User: The target is a DUF3298 and DUF4163 domain-containing protein from Winogradskyella.

Target sequence: MQFETTSLDKDFEADISITYDSTLGKDELSKTINTNIEKAILQNVSSNENAEHLKDVANAFNKEYLDFKTQFEEAAEPKWELHIETEKTYQSEDVITIAISTYEFKGGAHGNDAISFLNLNAKTGQTFEFKDSIKDIEAFKSVAKAHFIKSLEAEYKNGKMEDFFFGKQFQLAENIGYTEDGIVLLYNIYEIASYDRGYTEFVIPFAELDGVLILN

Starting nanobody, numbered sequentially along the chain: QVQLVESGGGLVQAGGSLRLSCAASGFTSISNLMGWYRQAPGKEREFVAAISWSGGSTYYADSVKGRFTISRDNAKNTVYLQMNSLKPEDTAVYYCAVNKFRFQLENEEYAYWGQGTQVTVSS

Predicted starting complex, target first:
Amino acid sequence: MQFETTSLDKDFEADISITYDSTLGKDELSKTINTNIEKAILQNVSSNENAEHLKDVANAFNKEYLDFKTQFEEAAEPKWELHIETEKTYQSEDVITIAISTYEFKGGAHGNDAISFLNLNAKTGQTFEFKDSIKDIEAFKSVAKAHFIKSLEAEYKNGKMEDFFFGKQFQLAENIGYTEDGIVLLYNIYEIASYDRGYTEFVIPFAELDGVLILN
Amino acid sequence: QVQLVESGGGLVQAGGSLRLSCAASGFTSISNLMGWYRQAPGKEREFVAAISWSGGSTYYADSVKGRFTISRDNAKNTVYLQMNSLKPEDTAVYYCAVNKFRFQLENEEYAYWGQGTQVTVSS
């Protein structure tokens, strides 16, 4: 199955760019996949809960900026920004994973940067939650915790578990998806640490998950 | 401990080409962009190019568009910068970097840095 990118980035006063993957096919599977990709992107945009199309999101964001600019001319610099990009991180006969990256800036010290994963059944085009692809949840949690600790030691000098989760115990990431190298767990900014630590991410190789997953 | 190791710098005549490499260790790259910055003598460090994990998203400073190409090999966790049609003003120390955020490429505070490799373009 082949994918292409589509872009919306012209004729806005705000700095808007939306670039996303879609499949080339015209069959029902391809239509379902493309519908679910757009739906997932829409669910990741904070400013428009009822939008049916990505162009409506872009138009609404731009209008909000123009209304703000009219009222607060000096505070409208730098321009507001809305950036959305997708990447296909995995494709097999059974699974497609799309990473959805979003950035929204409406002034202030920094924008809001986020990533989520869309996991699709490659045969039906239906979205599935990663947790529903786990056969043995306790084995998965155990391997994930070990890899979290290992990734801290590799990334941060003196990185320790207690510096994360705001005093709570280890928790699986809210965003889990497939890559060619294995299962990625991705903690968004603020999910388990302060803004200046950014994202926390690690990959569990498929070889360490034999008998633990239903699909891969 | 993120480690970034640059190689491939050197002396080249104007109009020539060089290929820089940056090997990375100690992190995964889906949430971050890898790329290149450069610092000419007496100037501030500036953004050159960045690439996403899959290679599907690439970003270039206006001064290098059409001449430089960034690419990556995830099996080797390595990013490459192919620099063509080099000009004397491309002379700089080139730094490999990992940006903590995908969309704030111009903010150096959010990048981890390699030690740099010298590129000198003679007229």

Reply: Every structure and binding effect here comes from a computational prediction, not a measurement.

User: What does S31E/Y59R do to the nanobody?

Reply: In CDR1, S31 hydrogen-bonds to target E201 and lies against Y199; in CDR2, Y59 hydrogen-bonds to target E85. The predicted effect is strongly negative. The nanobody docks differently, with E31 near target D113 and R59 grazing target D181. Charge repulsion and lost hydrogen bonds may both contribute.

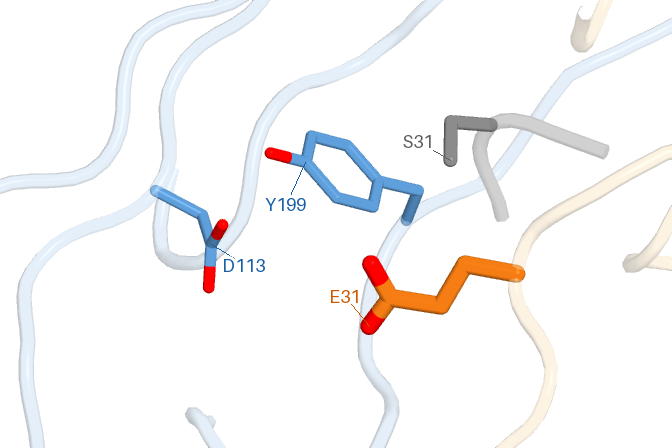
S31E near target D113 and Y199, with the old binder laid onto the new pose (old side chain gray, new orange, target residues blue). Dashes in these pictures mark polar contacts in a single prediction; the text counts only contacts that most of the models share.

User: What about S31Y/F101K/F103S?

Reply: Besides S31, this replaces two CDR3 rings: F101 rests on target D113, I189, Y195 and G198, and F103 on target H83, E85 and S101 through Y103. The calculation heavily disfavors the variant. No reliable pose emerges, plausibly because so much aromatic packing is removed.

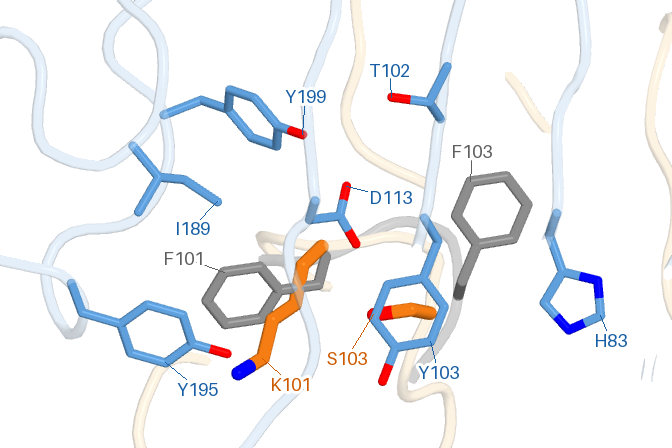
F103S and F101K laid onto the earlier pose, near target H83, Y103, I189 and Y195.

User: And G26A/S54R?

Reply: G26 brushes target A154 and E155, while S54 hydrogen-bonds to target E87 through backbone and side chain. Predicted binding is essentially unchanged, so the starting design stays. A26 makes no lasting contact. R54 keeps the backbone bond and forms a salt bridge with target E180, perhaps offsetting the lost side-chain bond.

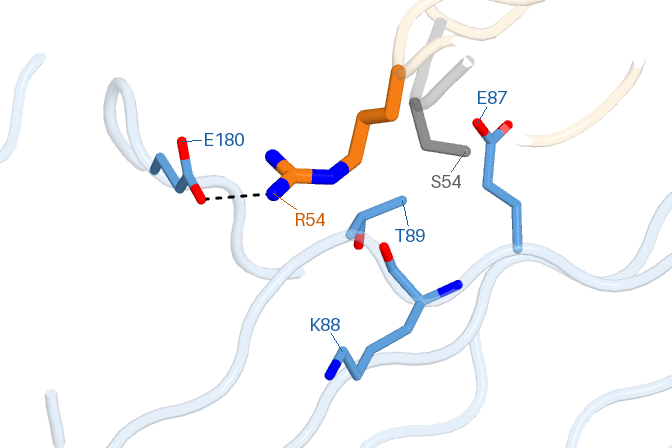
S54R with target E87, K88, T89 and E180.

User: How does S29T/I30M/Y59D fare?

Reply: S29 grazes target E201, I30 packs against target F117 and V184 with its backbone bonded to E201, and Y59 bonds to target E85. The predicted effect is very negative, with no dependable pose. Aspartate may repel E85, and methionine may fit the hydrophobic patch poorly, but their effects cannot be separated.

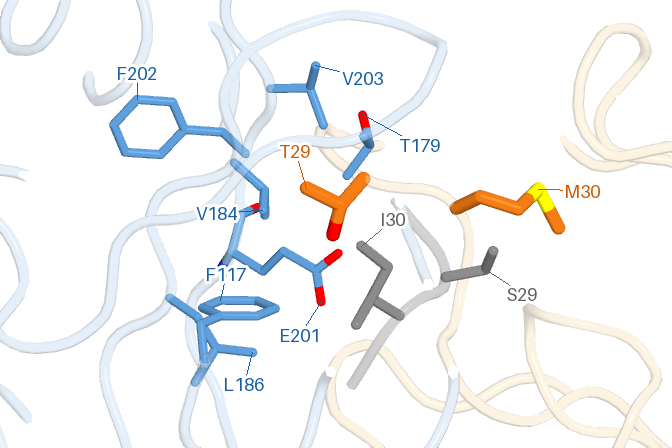
I30M and S29T laid onto the earlier pose, near target F117, V184 and E201.

User: What happens with G56K?

Reply: G56 only skims target E87. The calculation is indifferent, and the mutation is not kept. K56 forms a salt bridge with target D21 and bonds to the backbone of T86. The cost of desolvating and ordering a lysine may cancel these gains.

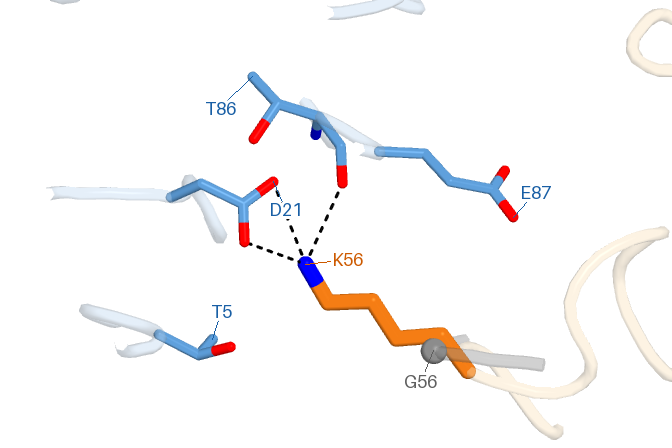
G56K with target T5, D21, T86 and E87.

User: And S54Q/R102S?

Reply: S54 bonds to target E87. R102 forms salt bridges with target E85 and E87, bonds to S101 and touches I115. This pair is strongly disfavored by the calculation, and its pose is uncertain. Removing a positive charge between two acids is the likely cause, though Q54 could contribute.

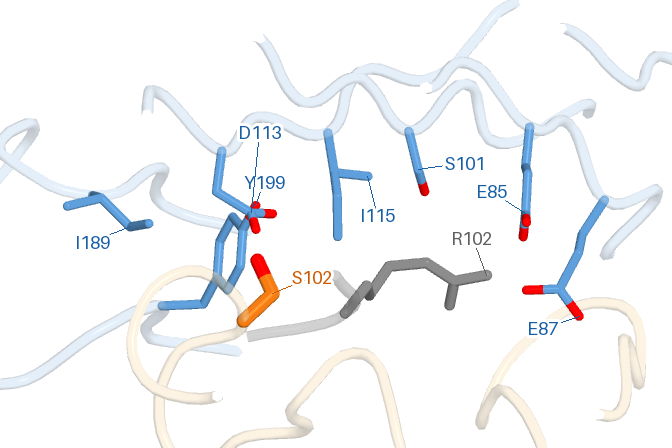
R102S laid onto the earlier pose, near target E85, E87, S101 and I115.

User: What does T28Y do?

Reply: T28 bonds to the backbone of target E201 and lies against E201 and F202. The predicted effect is neutral, so threonine stays. Y28 only brushes target D181 and E201, suggesting that the threonine's contacts are dispensable.

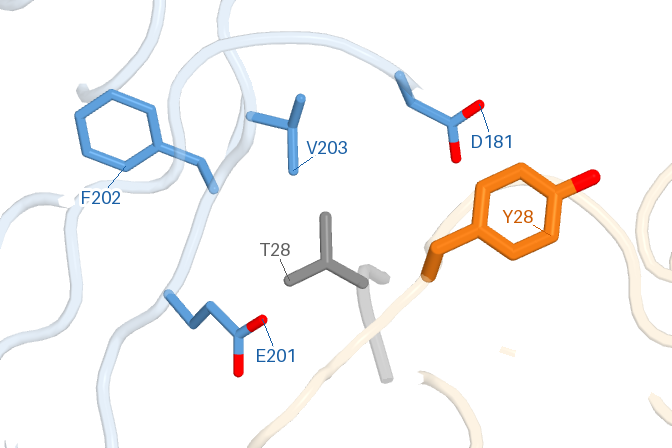
T28Y with target D181, E201, F202 and V203.

User: How about S31T/S52G/F101V?

Reply: S31 bonds to target E201, S52 bonds to target E87, and F101 covers the patch around target I189 and Y195. A large negative effect is predicted. T31 keeps a bond to E201 and adds packing, but G52 loses contact and V101 hardly reaches its patch. Those losses probably outweigh the gain.

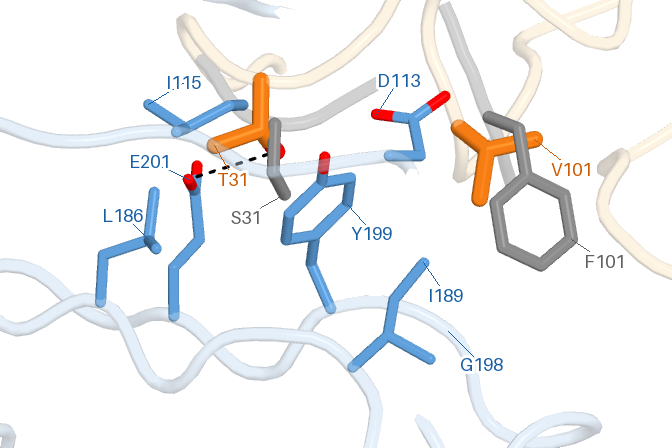
S31T and F101V with target D113, I115, I189, Y199 and E201.

User: What about S54T/E108T?

Reply: S54 bonds to target E87, while E108 in CDR3 has no stable contact. The predicted effect is positive, making this the best design so far. T54 still bonds to E87, and binder S57 gains backbone and side-chain bonds to it. T108 stays off the target, so threonine may be helping by settling CDR2, although neither mutation is tested alone.

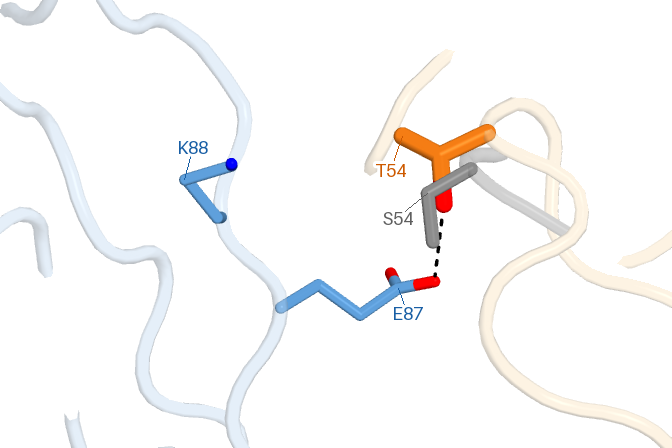
S54T with target E87 and K88.

User: On that design, what does S29V/I30F/T54A do?

Reply: S29 now bonds to target E201, I30 sits on target T89, F117 and V184, and T54 bonds to target E87. The calculation strongly disfavors the change. V29 and A54 lose their hydrogen bonds, F30 misses V184, and binder S57 releases E87. The thinner polar network may explain much of the drop.

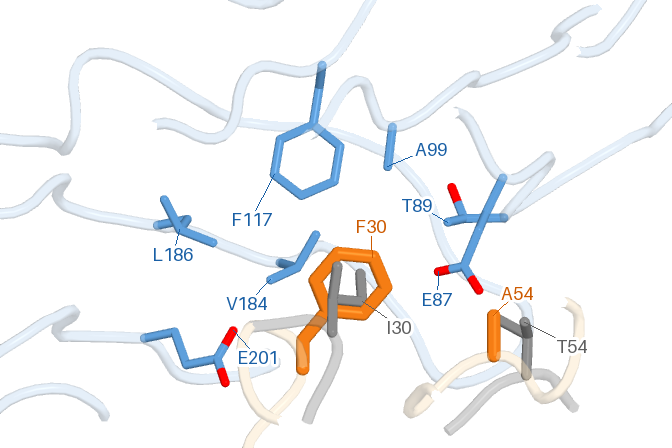
I30F and T54A with target E87, T89, F117 and V184.

User: And I30K/S31W?

Reply: I30 occupies the hydrophobic patch at target F117, beside S31 on target E201. The effect is predicted to be sharply negative. The pose shifts: W31 takes over the patch, K30 keeps only its backbone bond, and binder S57 loses target E87. The added bulk and charge probably push the loops out of register.

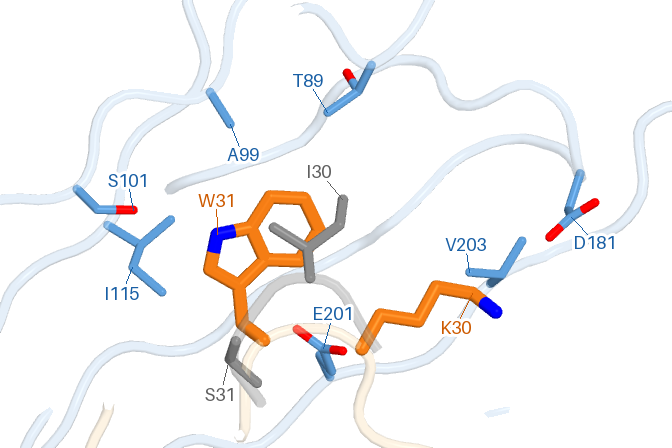
S31W and I30K with target T89, A99, I115 and E201.

User: What comes of S29R/S31G/W53F?

Reply: Both serines bond to target E201, while W53 now only grazes target D181. The prediction is level with the best design so far, which stays. R29 pairs with target E155, G31 keeps the backbone bond to E201, and F53 remains peripheral. Smallness may matter more than the hydroxyl at position 31, unless the new salt bridge masks a loss.

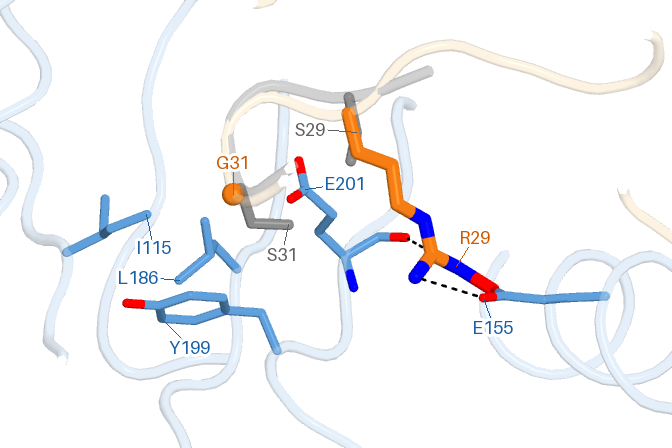
S31G and S29R with target E155, Y199 and E201.

User: How does I30L/K100R/Y110W do?

Reply: I30 contacts the target's F117 patch, K100 bonds to the backbone of target D196, and Y110 leans on target Y195. Though conservative, the set is heavily disfavored by the calculation. The nanobody shifts, L30 moves to target E85 and S101, and R100 and W110 make little or no contact. Exact shape seems to matter at one or more of these sites.

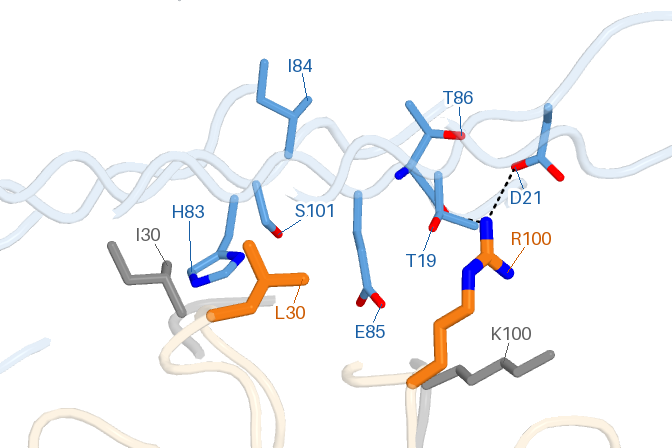
I30L and K100R near target H83, E85 and S101, with the old binder laid onto the new pose.

User: What about Y59K alone?

Reply: Y59 both bonds to and rests against target E85. The predicted effect is negative. The nanobody adopts another pose, where K59 pairs with target E201. A complementary charge apparently cannot replace the tyrosine's ring and hydroxyl.

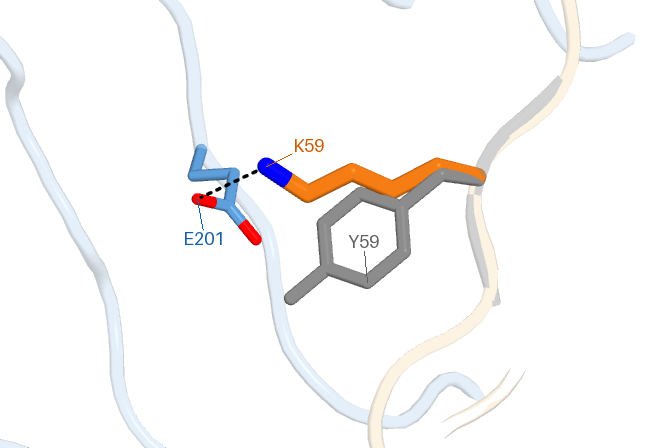
Y59K near target E201, with the old binder laid onto the new pose.

User: And S57D?

Reply: S57 hydrogen-bonds to target E85 and E87. The calculation disfavors this by a wide margin and finds no trustworthy pose. A carboxylate beside two glutamates is probably repelled, and it cannot donate hydrogen bonds as the hydroxyl does.

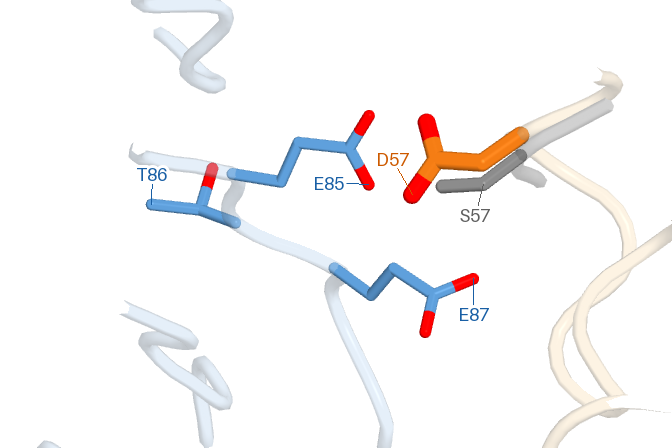
S57D laid onto the earlier pose, near target E85, T86 and E87.

User: What does S31L/T54K do?

Reply: The S31 and T54 hydroxyls bond to target E201 and E87, respectively. The predicted effect is negative. L31 reaches target I115, F117 and L186, and K54 pairs with target E180, but both hydroxyl bonds go and binder I30 leaves target T89 and F117. Leucine may be crowding out its neighbor.

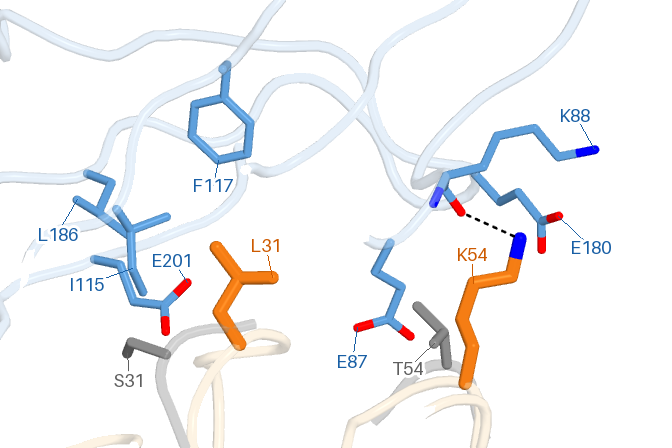
S31L and T54K with target E87, F117, E180 and E201.

User: How about S57Y?

Reply: S57 holds target E85 and E87 through hydrogen bonds. The mutation is favored by the calculation and joins the best design so far. Y57 lies across target T19, E85, T86 and E87 and bonds to the backbones of T19 and T86. The ring likely buries more of the strand surface while still offering a polar tip.

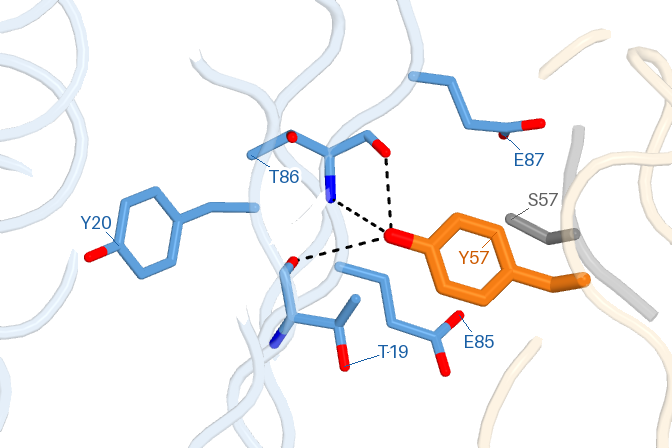
S57Y with target T19, Y20, E85, T86 and E87.

User: And S29G/N99I/F101Y?

Reply: S29 bonds to target E201, N99 has no stable contact, and F101 rests on target D113, I189, Y195 and G198. The predicted effect is positive, and all three mutations are kept. Y101 retains that packing, adds target Y199 and bonds to the backbone of Y195. G29 only skims E201, and I99 stays off the target. The new hydroxyl is a plausible cause, but the other mutations could help by shaping the loops.

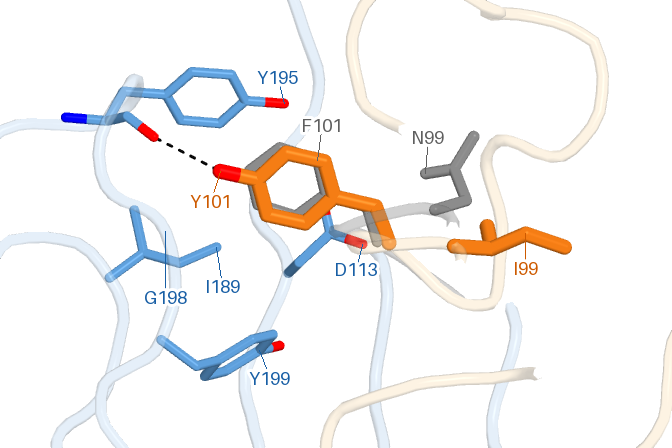
F101Y and N99I with target D113, I189, Y195, G198 and Y199.

User: Which design is best overall?

Reply: The one carrying S29G/S54T/S57Y/N99I/F101Y/E108T, which the calculation strongly favors over the start.

Its sequence: QVQLVESGGGLVQAGGSLRLSCAASGFTGISNLMGWYRQAPGKEREFVAAISWTGGYTYYADSVKGRFTISRDNAKNTVYLQMNSLKPEDTAVYYCAVIKYRFQLENTEYAYWGQGTQVTVSS

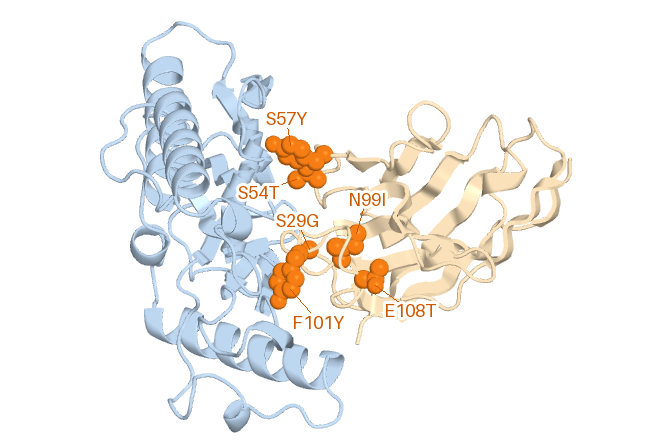
The whole final complex, with the target pale blue, the binder pale orange and side chains that differ from the start as orange spheres.

User: What does this target want from a binder?

Reply: The predictions favor hydrogen-bond donors around target E85 and E87, supplied by binder S52, T54, Y59 and the positively charged R102. They also favor aromatic rings: binder Y57 across target T19 and T86, Y101 by target I189 and Y195, and F103 by target H83 and Y103. In CDR1, they prefer isoleucine at 30 against target F117 and a small residue at 31, both with backbones bonded to target E201.

The calculation disfavors an acid at binder position 57 and lysine at 59. Variants that enlarge 31, replace I30 or strip the rings or charge from 101 through 103 also fare poorly, though always with several mutations together. Extra salt bridges at the rim bring no evident predicted gain; the favored designs keep the central contacts and add packing or hydrogen bonds beside them.